Q: The target is an NADPH-dependent FMN reductase from Paenibacillus, and the binder is a 71-residue minibinder.

Target sequence: MKISIIAGSNRKGASSTQVAKVLARTIQEQGHEVIFIDLYEKPMPLYSPDLSYANDVNVSDMKKAVLSSQAIVLATPEYHGSVSGVLKNALDFMNKDHFSLKPVLAVSSSGGDVGVSSLQQIQAIVRNLHGINCPEWLSVGGAQRNVFEQPQLDPEHEMSKRIMRVLGTFLALADQLSSKSCAHS

Starting binder: SRFRFDDDDDDDDDEEFDEALYQEALKRRNSPDFQKFKAVLGKAYGREISEEALMSNPDIIRFFIAWLERR

A model of the two together, with the target as the first chain:
């Protein structure tokens, strides 16, 4: 399967980006193609409905990646109990063609808060775009950051087991929907 | 048309979308495909989901309809 991962931080070395990179590596190791969209490395312009973005490579590349993907991962730091501004701005370029009936995994990272509010907001945006929210999400708190600082996930660590369970649910959902699109062939 | 809401993607069309899918799921809930889907749902979600929970959850209804379209 082809899976887009949007790392929704504009901060260098963000914890949410490190979590998203671990997920990307894990998904790739299971034989899937990952298109990694790092909003720190490839920033988007501020969305305006009055403007054309046809010549913005970052916008067009992100839209093409998501359009071609069978499933999507959205990762955010929790800012003010919410999604990051840069992730919300990136999603404002999307429409229902990019997300409709595609599985989406919500991922958050916070310094001390559980990050439930940002996950709920991701799921509301996904629902509006006609996507399918994965029944599980991934929330990483400050006490769990050291798990993502290691070269490999420790398979005995509880966070690693949770990551594998959450990804298992997400990939199983995506696999059930990732055969050839409608049976017109 | 005097008032067009072109490109107004903040509209309530997700309610209309989910209502249409709910009505389709209602028509299918007594079908053999629904029984097969309960196994698919249980495998993907890692737990059994009751018919009541299925019919009340827009994400599960979307999954069911998307799965039917691939058959």

How does the binder sit?

A: Its helix 4 lays F63, A66 and R70 against a largely hydrophobic target patch around L101, I132, L173 and L177, while D59 and R62 hydrogen-bond to the backbone of a target loop. Helix 2 meets target P135, A172 and Q176. Helix 1 and the acidic loop before it reach target K96, L101, N128 and H130. All structures and binding changes here come from computer predictions, not measurements.

Q: The starting design is the template, the best so far, on which each trial builds. Binder I60, in helix 4, has no steady target contact. How would I60->L change the interaction?

A: It is predicted to change little, so the template stays. L60 makes no steady contact either, as fits a conservative swap outside the interface.

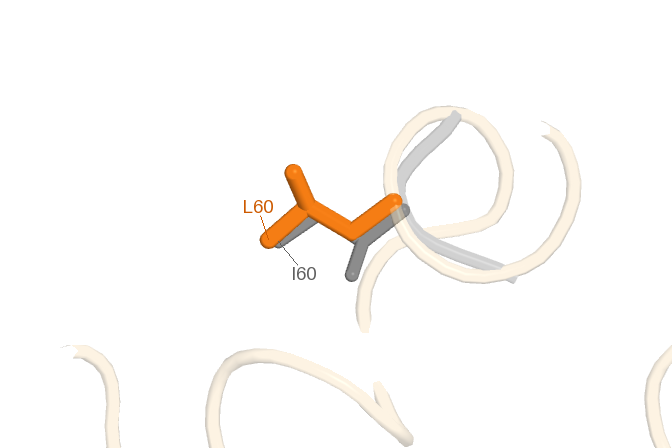
I60->L, with no target residue near enough to draw; close-ups show old side chains in gray, new ones in orange and target residues in blue. In every panel, a dashed line is a polar contact in that particular model; some don't hold up in repeat predictions, and the text doesn't count them.

Q: Its helix neighbor F63 rests against target I132, L173, Q176 and L177. Does the F63->A variant bind more tightly than the template?

A: No, predicted binding is far weaker, with no reliable placement on the target. The ring probably fills a hydrophobic space that a methyl group leaves empty.

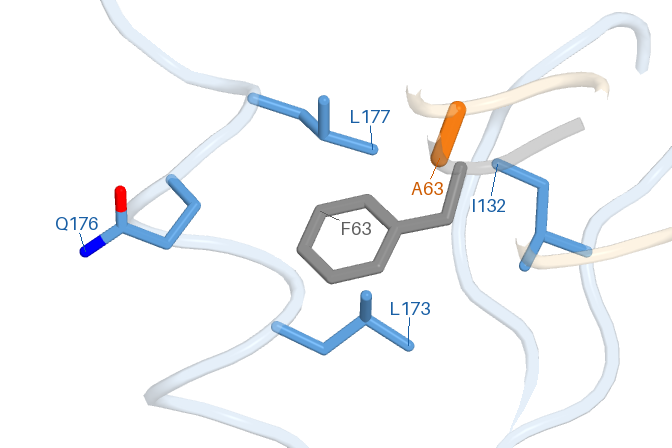
F63->A, overlaid on the template's pose, with target I132, L173, Q176 and L177.

Q: Binder A44, in helix 2, touches target A172. Does A44->I hold on as well as before?

A: Yes, and it is predicted to hold better, becoming the template. I44 still touches A172, and binder W67 gains a hydrogen bond to target Q176. The larger branched side chain may fit the target helix more snugly.

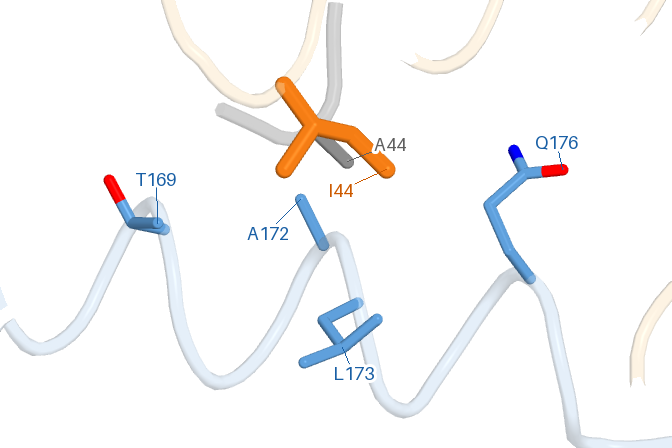
A44->I beside target T169, A172, L173 and Q176.

Q: In this template, loop residue D10 pairs with target K96 and has a backbone hydrogen bond to N128. Binder L21, in helix 1, makes no steady contact. R62 lies against target L101, R127, H130 and I132, hydrogen-bonding to the backbone of R127 and G131. Does D10->N/L21->V/R62->M improve binding?

A: No, predicted binding declines sharply. The binder shifts, N10 only grazes target K96, and M62 only brushes I132. Methionine cannot replace arginine's hydrogen bonds and asparagine lacks aspartate's charge, so either loss could matter.

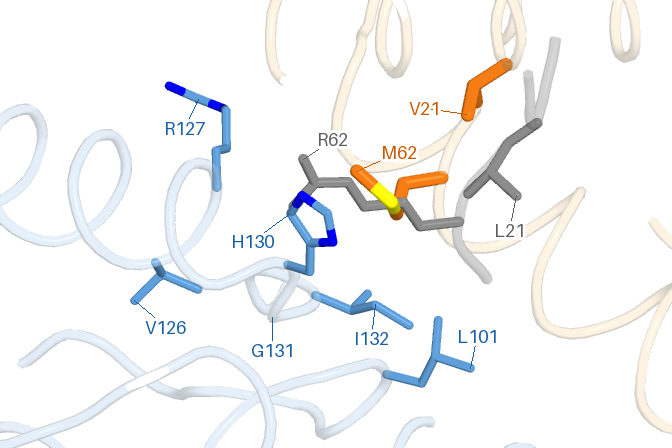
R62->M and L21->V, with target L101, V126, R127, H130, G131 and I132.

Q: Binder Y45, in helix 2, sits on target P135. What would Y45->F do to the interaction?

A: Probably nothing, by the prediction, and it is not kept. F45 retains target P135 and adds T169, suggesting that the hydroxyl is dispensable.

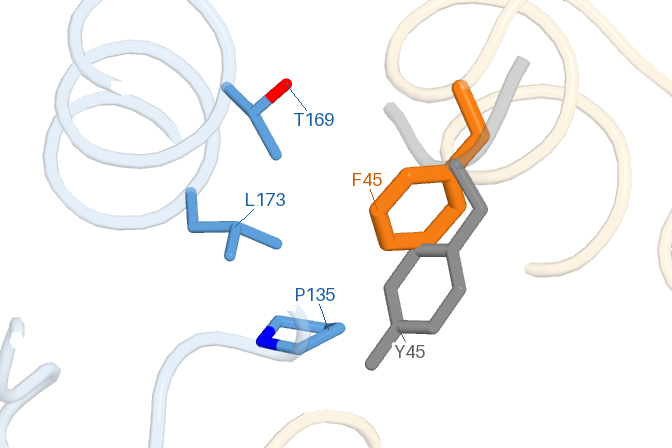
Y45->F near target P135, T169 and L173.

Q: F17, in helix 1, touches target L101 and H130. In helix 4, D59 pairs with target R127 and hydrogen-bonds to the N133 backbone, while A66 meets L101 and L177. Is F17->M/D59->G/A66->D a tighter binder?

A: No, it is predicted to be much weaker and finds no dependable pose. Aspartate between leucines would bury a charge, glycine gives up polar bonds and helix stability, and methionine lacks the ring. Their shares cannot be separated.

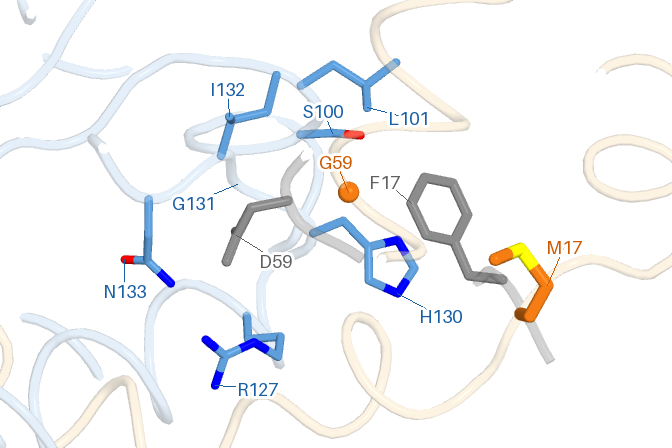
D59->G and F17->M, overlaid on the template's pose, with target residues including L101, R127, H130 and N133.

Q: D9, in the binder's acidic loop, has no lasting target contact. Does D9->P keep its hold?

A: Yes, about equally in the prediction, so the template stands. P9 reaches target Y47, but this peripheral contact seems to add little.

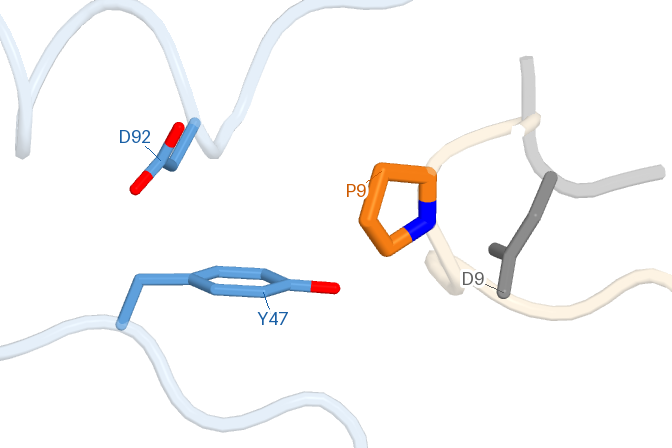
D9->P near target Y47 and D92, with the old binder overlaid on the new pose.

Q: Binder R62 hydrogen-bonds to the target backbone at R127 and G131, amid L101, H130 and I132. Compared with the template, does R62->K bind better?

A: No, predicted binding declines. K62 keeps target L101, I132 and the G131 bond but loses R127 and H130. Lysine preserves the charge, but arginine's broad tip can probably bridge more of this loop.

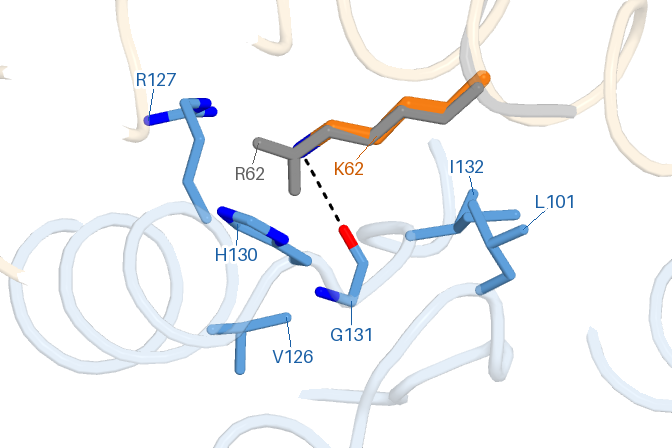
R62->K with target L101, V126, R127, H130, G131 and I132.

Q: R62 grips that loop, F63 occupies the hydrophobic patch, and E69, also in helix 4, only skims target L101. How would R62->L/F63->E/E69->M affect the interaction?

A: It is expected to weaken it greatly, leaving no trustworthy pose. Leucine cannot make arginine's hydrogen bonds, and glutamate brings charge to a nonpolar surface. Both are plausible causes, and M69's effect is unknown.

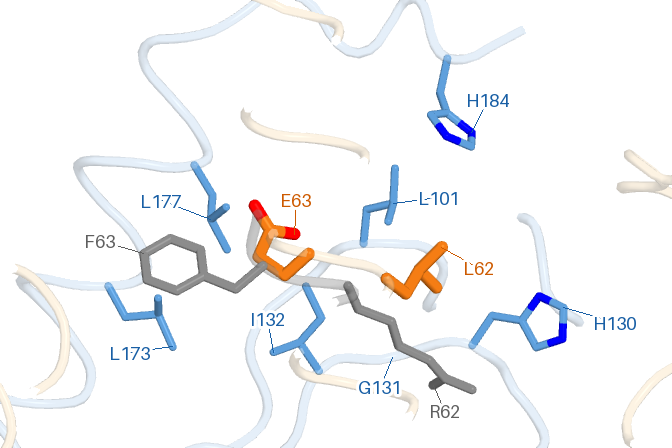
R62->L and F63->E, with target residues including L101, G131, I132, L173 and L177.

Q: Binder I44 leans on target A172. Does I44->F bind more tightly?

A: No, predicted binding is far weaker, although F44 touches target L173 and Q176 as well as A172. The contacts do not explain this; perhaps the ring is too bulky for a space that suits isoleucine.

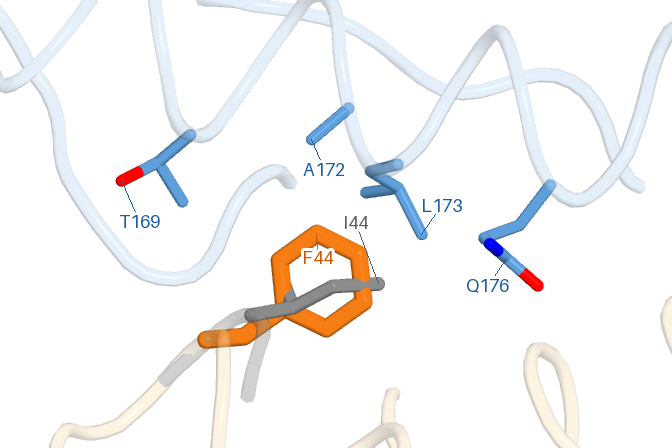
I44->F beside target T169, A172, L173 and Q176.

Q: Binder D10 pairs with target K96, Y45 rests on P135, and R62 bonds to the loop backbone. Does D10->T/Y45->W/R62->L hold on as well?

A: No, its modelled hold is much poorer, and the pose moves. T10 has no steady contact, W45 touches target P135 and T169, and L62 keeps only L101 and I132. Binder D13 also loses its salt bridge to target K96. Lost polar bonds are a likely cause, though no single mutation is isolated.

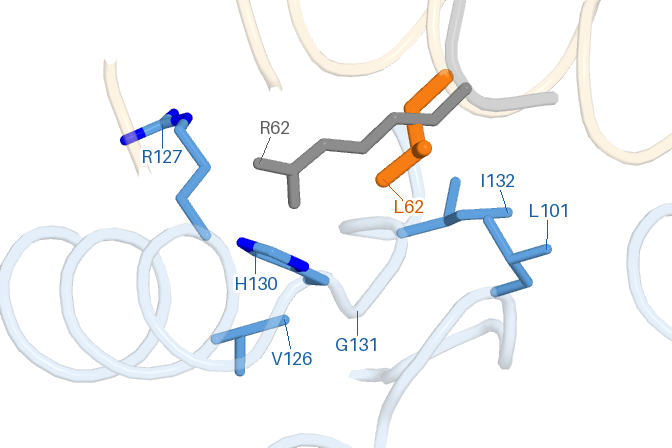
R62->L with target L101, V126, R127, H130, G131 and I132.

Q: Loop residue D11 grazes target N128, and F17 covers L101 and H130. R70, in helix 4, touches target L177 and hydrogen-bonds to its backbone. Is binding improved with D11->E/F17->H/R70->N?

A: No, it is predicted to fall. E11 still only grazes target N128, and N70 preserves the L177 contacts while adding K180. However, H17 loses L101, and binder D59 and R62 shed some contacts. The more polar ring is one suspect.

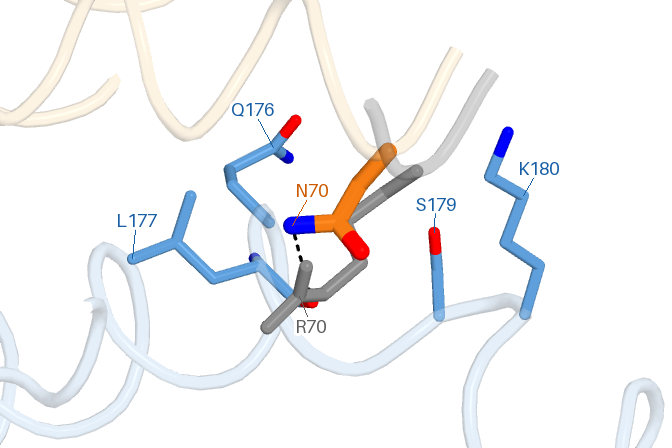
R70->N beside target Q176, L177, S179 and K180.

Q: In helix 1, D14 touches target N128 and L26 has no steady contact. R62 still bonds to the target backbone at R127 and G131. How would D14->A/L26->E/R62->K change things?

A: It is predicted to strengthen binding, and all these mutations enter the template. A14 rests against target R127, whose salt bridge passes from binder D59 to D18. E26 stays off the interface, and K62 keeps target L101, I132 and the G131 bond. Since R62->K alone was unfavorable, the gain probably comes from its companions or the combination, perhaps because alanine lets target R127 settle against helix 1.

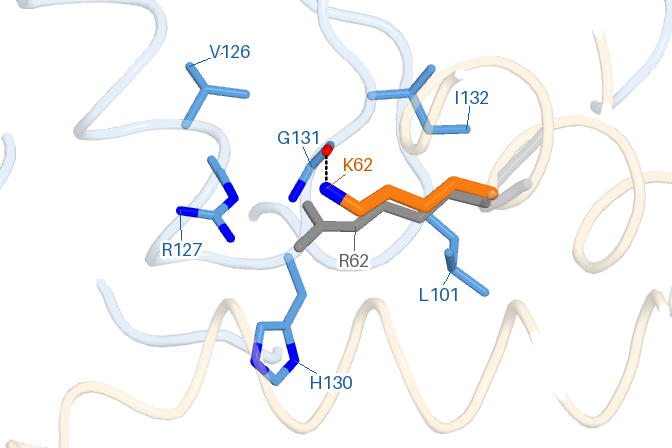
R62->K among target L101, V126, R127, H130, G131 and I132.

Q: Loop residue D12 brushes target N128, while D13 pairs with K96 and hydrogen-bonds to H130. F63 now touches target L173, Q176 and L177. Does D12->R/D13->A/F63->Y bind more tightly than this template?

A: No, predicted binding is much weaker. R12 makes no steady contact and A13 scarcely reaches target H130. Y63 stays in the patch and hydrogen-bonds to the target L173 backbone, but binder A14 and D18 lose R127. Removing negative charge near target K96 may be responsible, though tyrosine is not cleared.

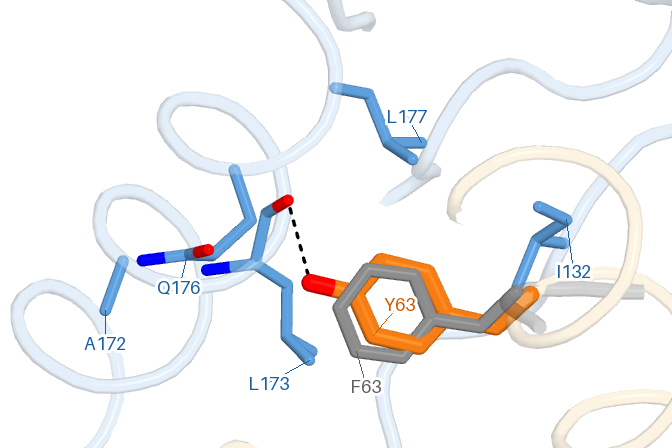
F63->Y with target I132, A172, L173, Q176 and L177.

Q: Binder Y45 still lies on target P135. Does Y45->F hold as well in this new background?

A: Yes, just as well by prediction, and the template is unchanged. F45 again adds target T169, and binder F63 regains I132. Either ring seems adequate here.

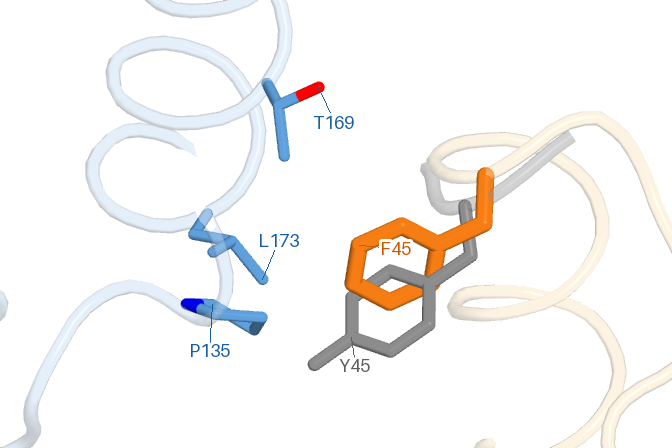
Y45->F with target P135, T169 and L173.

Q: F17 meets target L101 and H130. In helix 2, V40 touches target Q176, and I44 now contacts A172 and L173. Does F17->S/V40->E/I44->Q improve binding?

A: No, predicted binding drops steeply, and no convincing pose emerges. Each mutation makes a nonpolar contact residue polar, which probably undermines the packing, though their individual costs are unresolved.

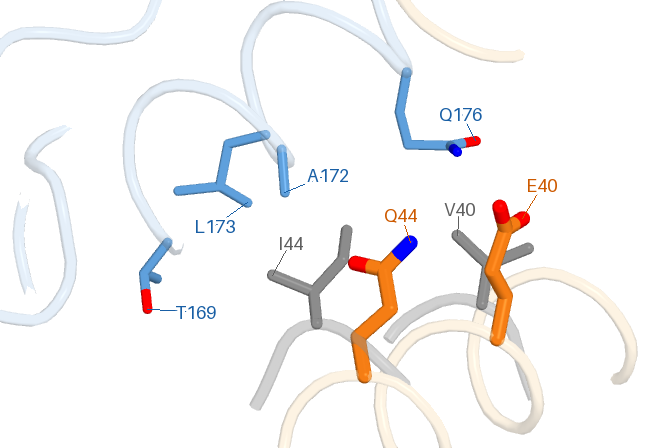
I44->Q and V40->E, overlaid on the template's pose, with target T169, A172, L173 and Q176.

Q: With F17 against target L101 and H130, how would F17->H alone change the interaction?

A: It is predicted to weaken it. H17 keeps target H130 but loses L101, as it did before. The smaller, more polar ring seems a poorer partner for leucine.

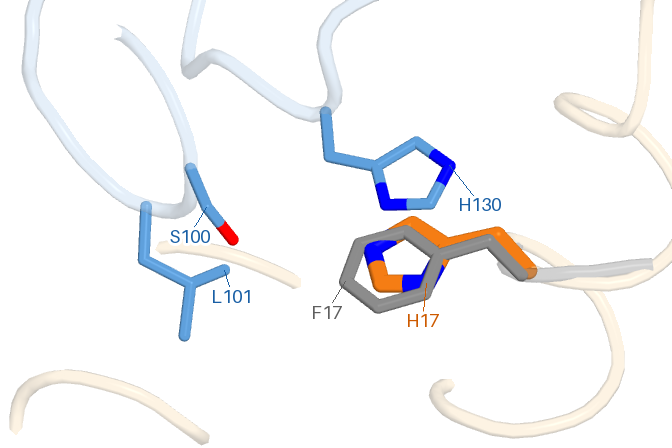
F17->H near target S100, L101 and H130.

Q: Which design is best overall?

A: The one carrying D14->A/L26->E/A44->I/R62->K. Its interface is confidently modelled, and its predicted binding is far better than the starting design's.

Final binder: SRFRFDDDDDDDDAEEFDEALYQEAEKRRNSPDFQKFKAVLGKIYGREISEEALMSNPDIIKFFIAWLERR

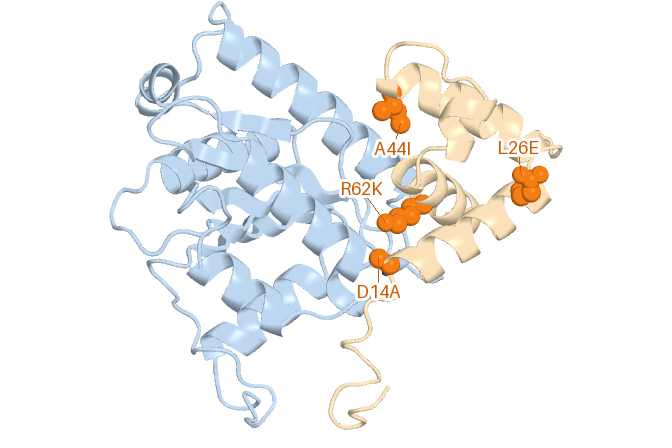
The final complex, with the target pale blue, the binder pale orange and side chains changed from the start as orange spheres.

Q: What does this target want from a binder?

A: The predictions favor a hydrophobic center: phenylalanine at binder position 63 against target L173 and L177, and phenylalanine at 17 against L101 and H130. Position 44 favors isoleucine over alanine or phenylalanine, and 45 accepts tyrosine or phenylalanine. Binder V40 and A66 complete the packing, though neither is tested alone.

Around that center, they favor a long basic side chain at 62 that bonds to the target G131 backbone. Arginine beats lysine as a lone change, yet lysine serves alongside A14 and E26. In the best model, binder D13 and D18 pair with target K96 and R127, while D59 and R70 bond to the backbone of N133 and L177.

The predictions argue against alanine at 63, histidine at 17 and phenylalanine at 44. With less certainty, since these come in groups, they also disfavor nonpolar residues at 62, charges in the hydrophobic patch and stripping away the acids that face target K96.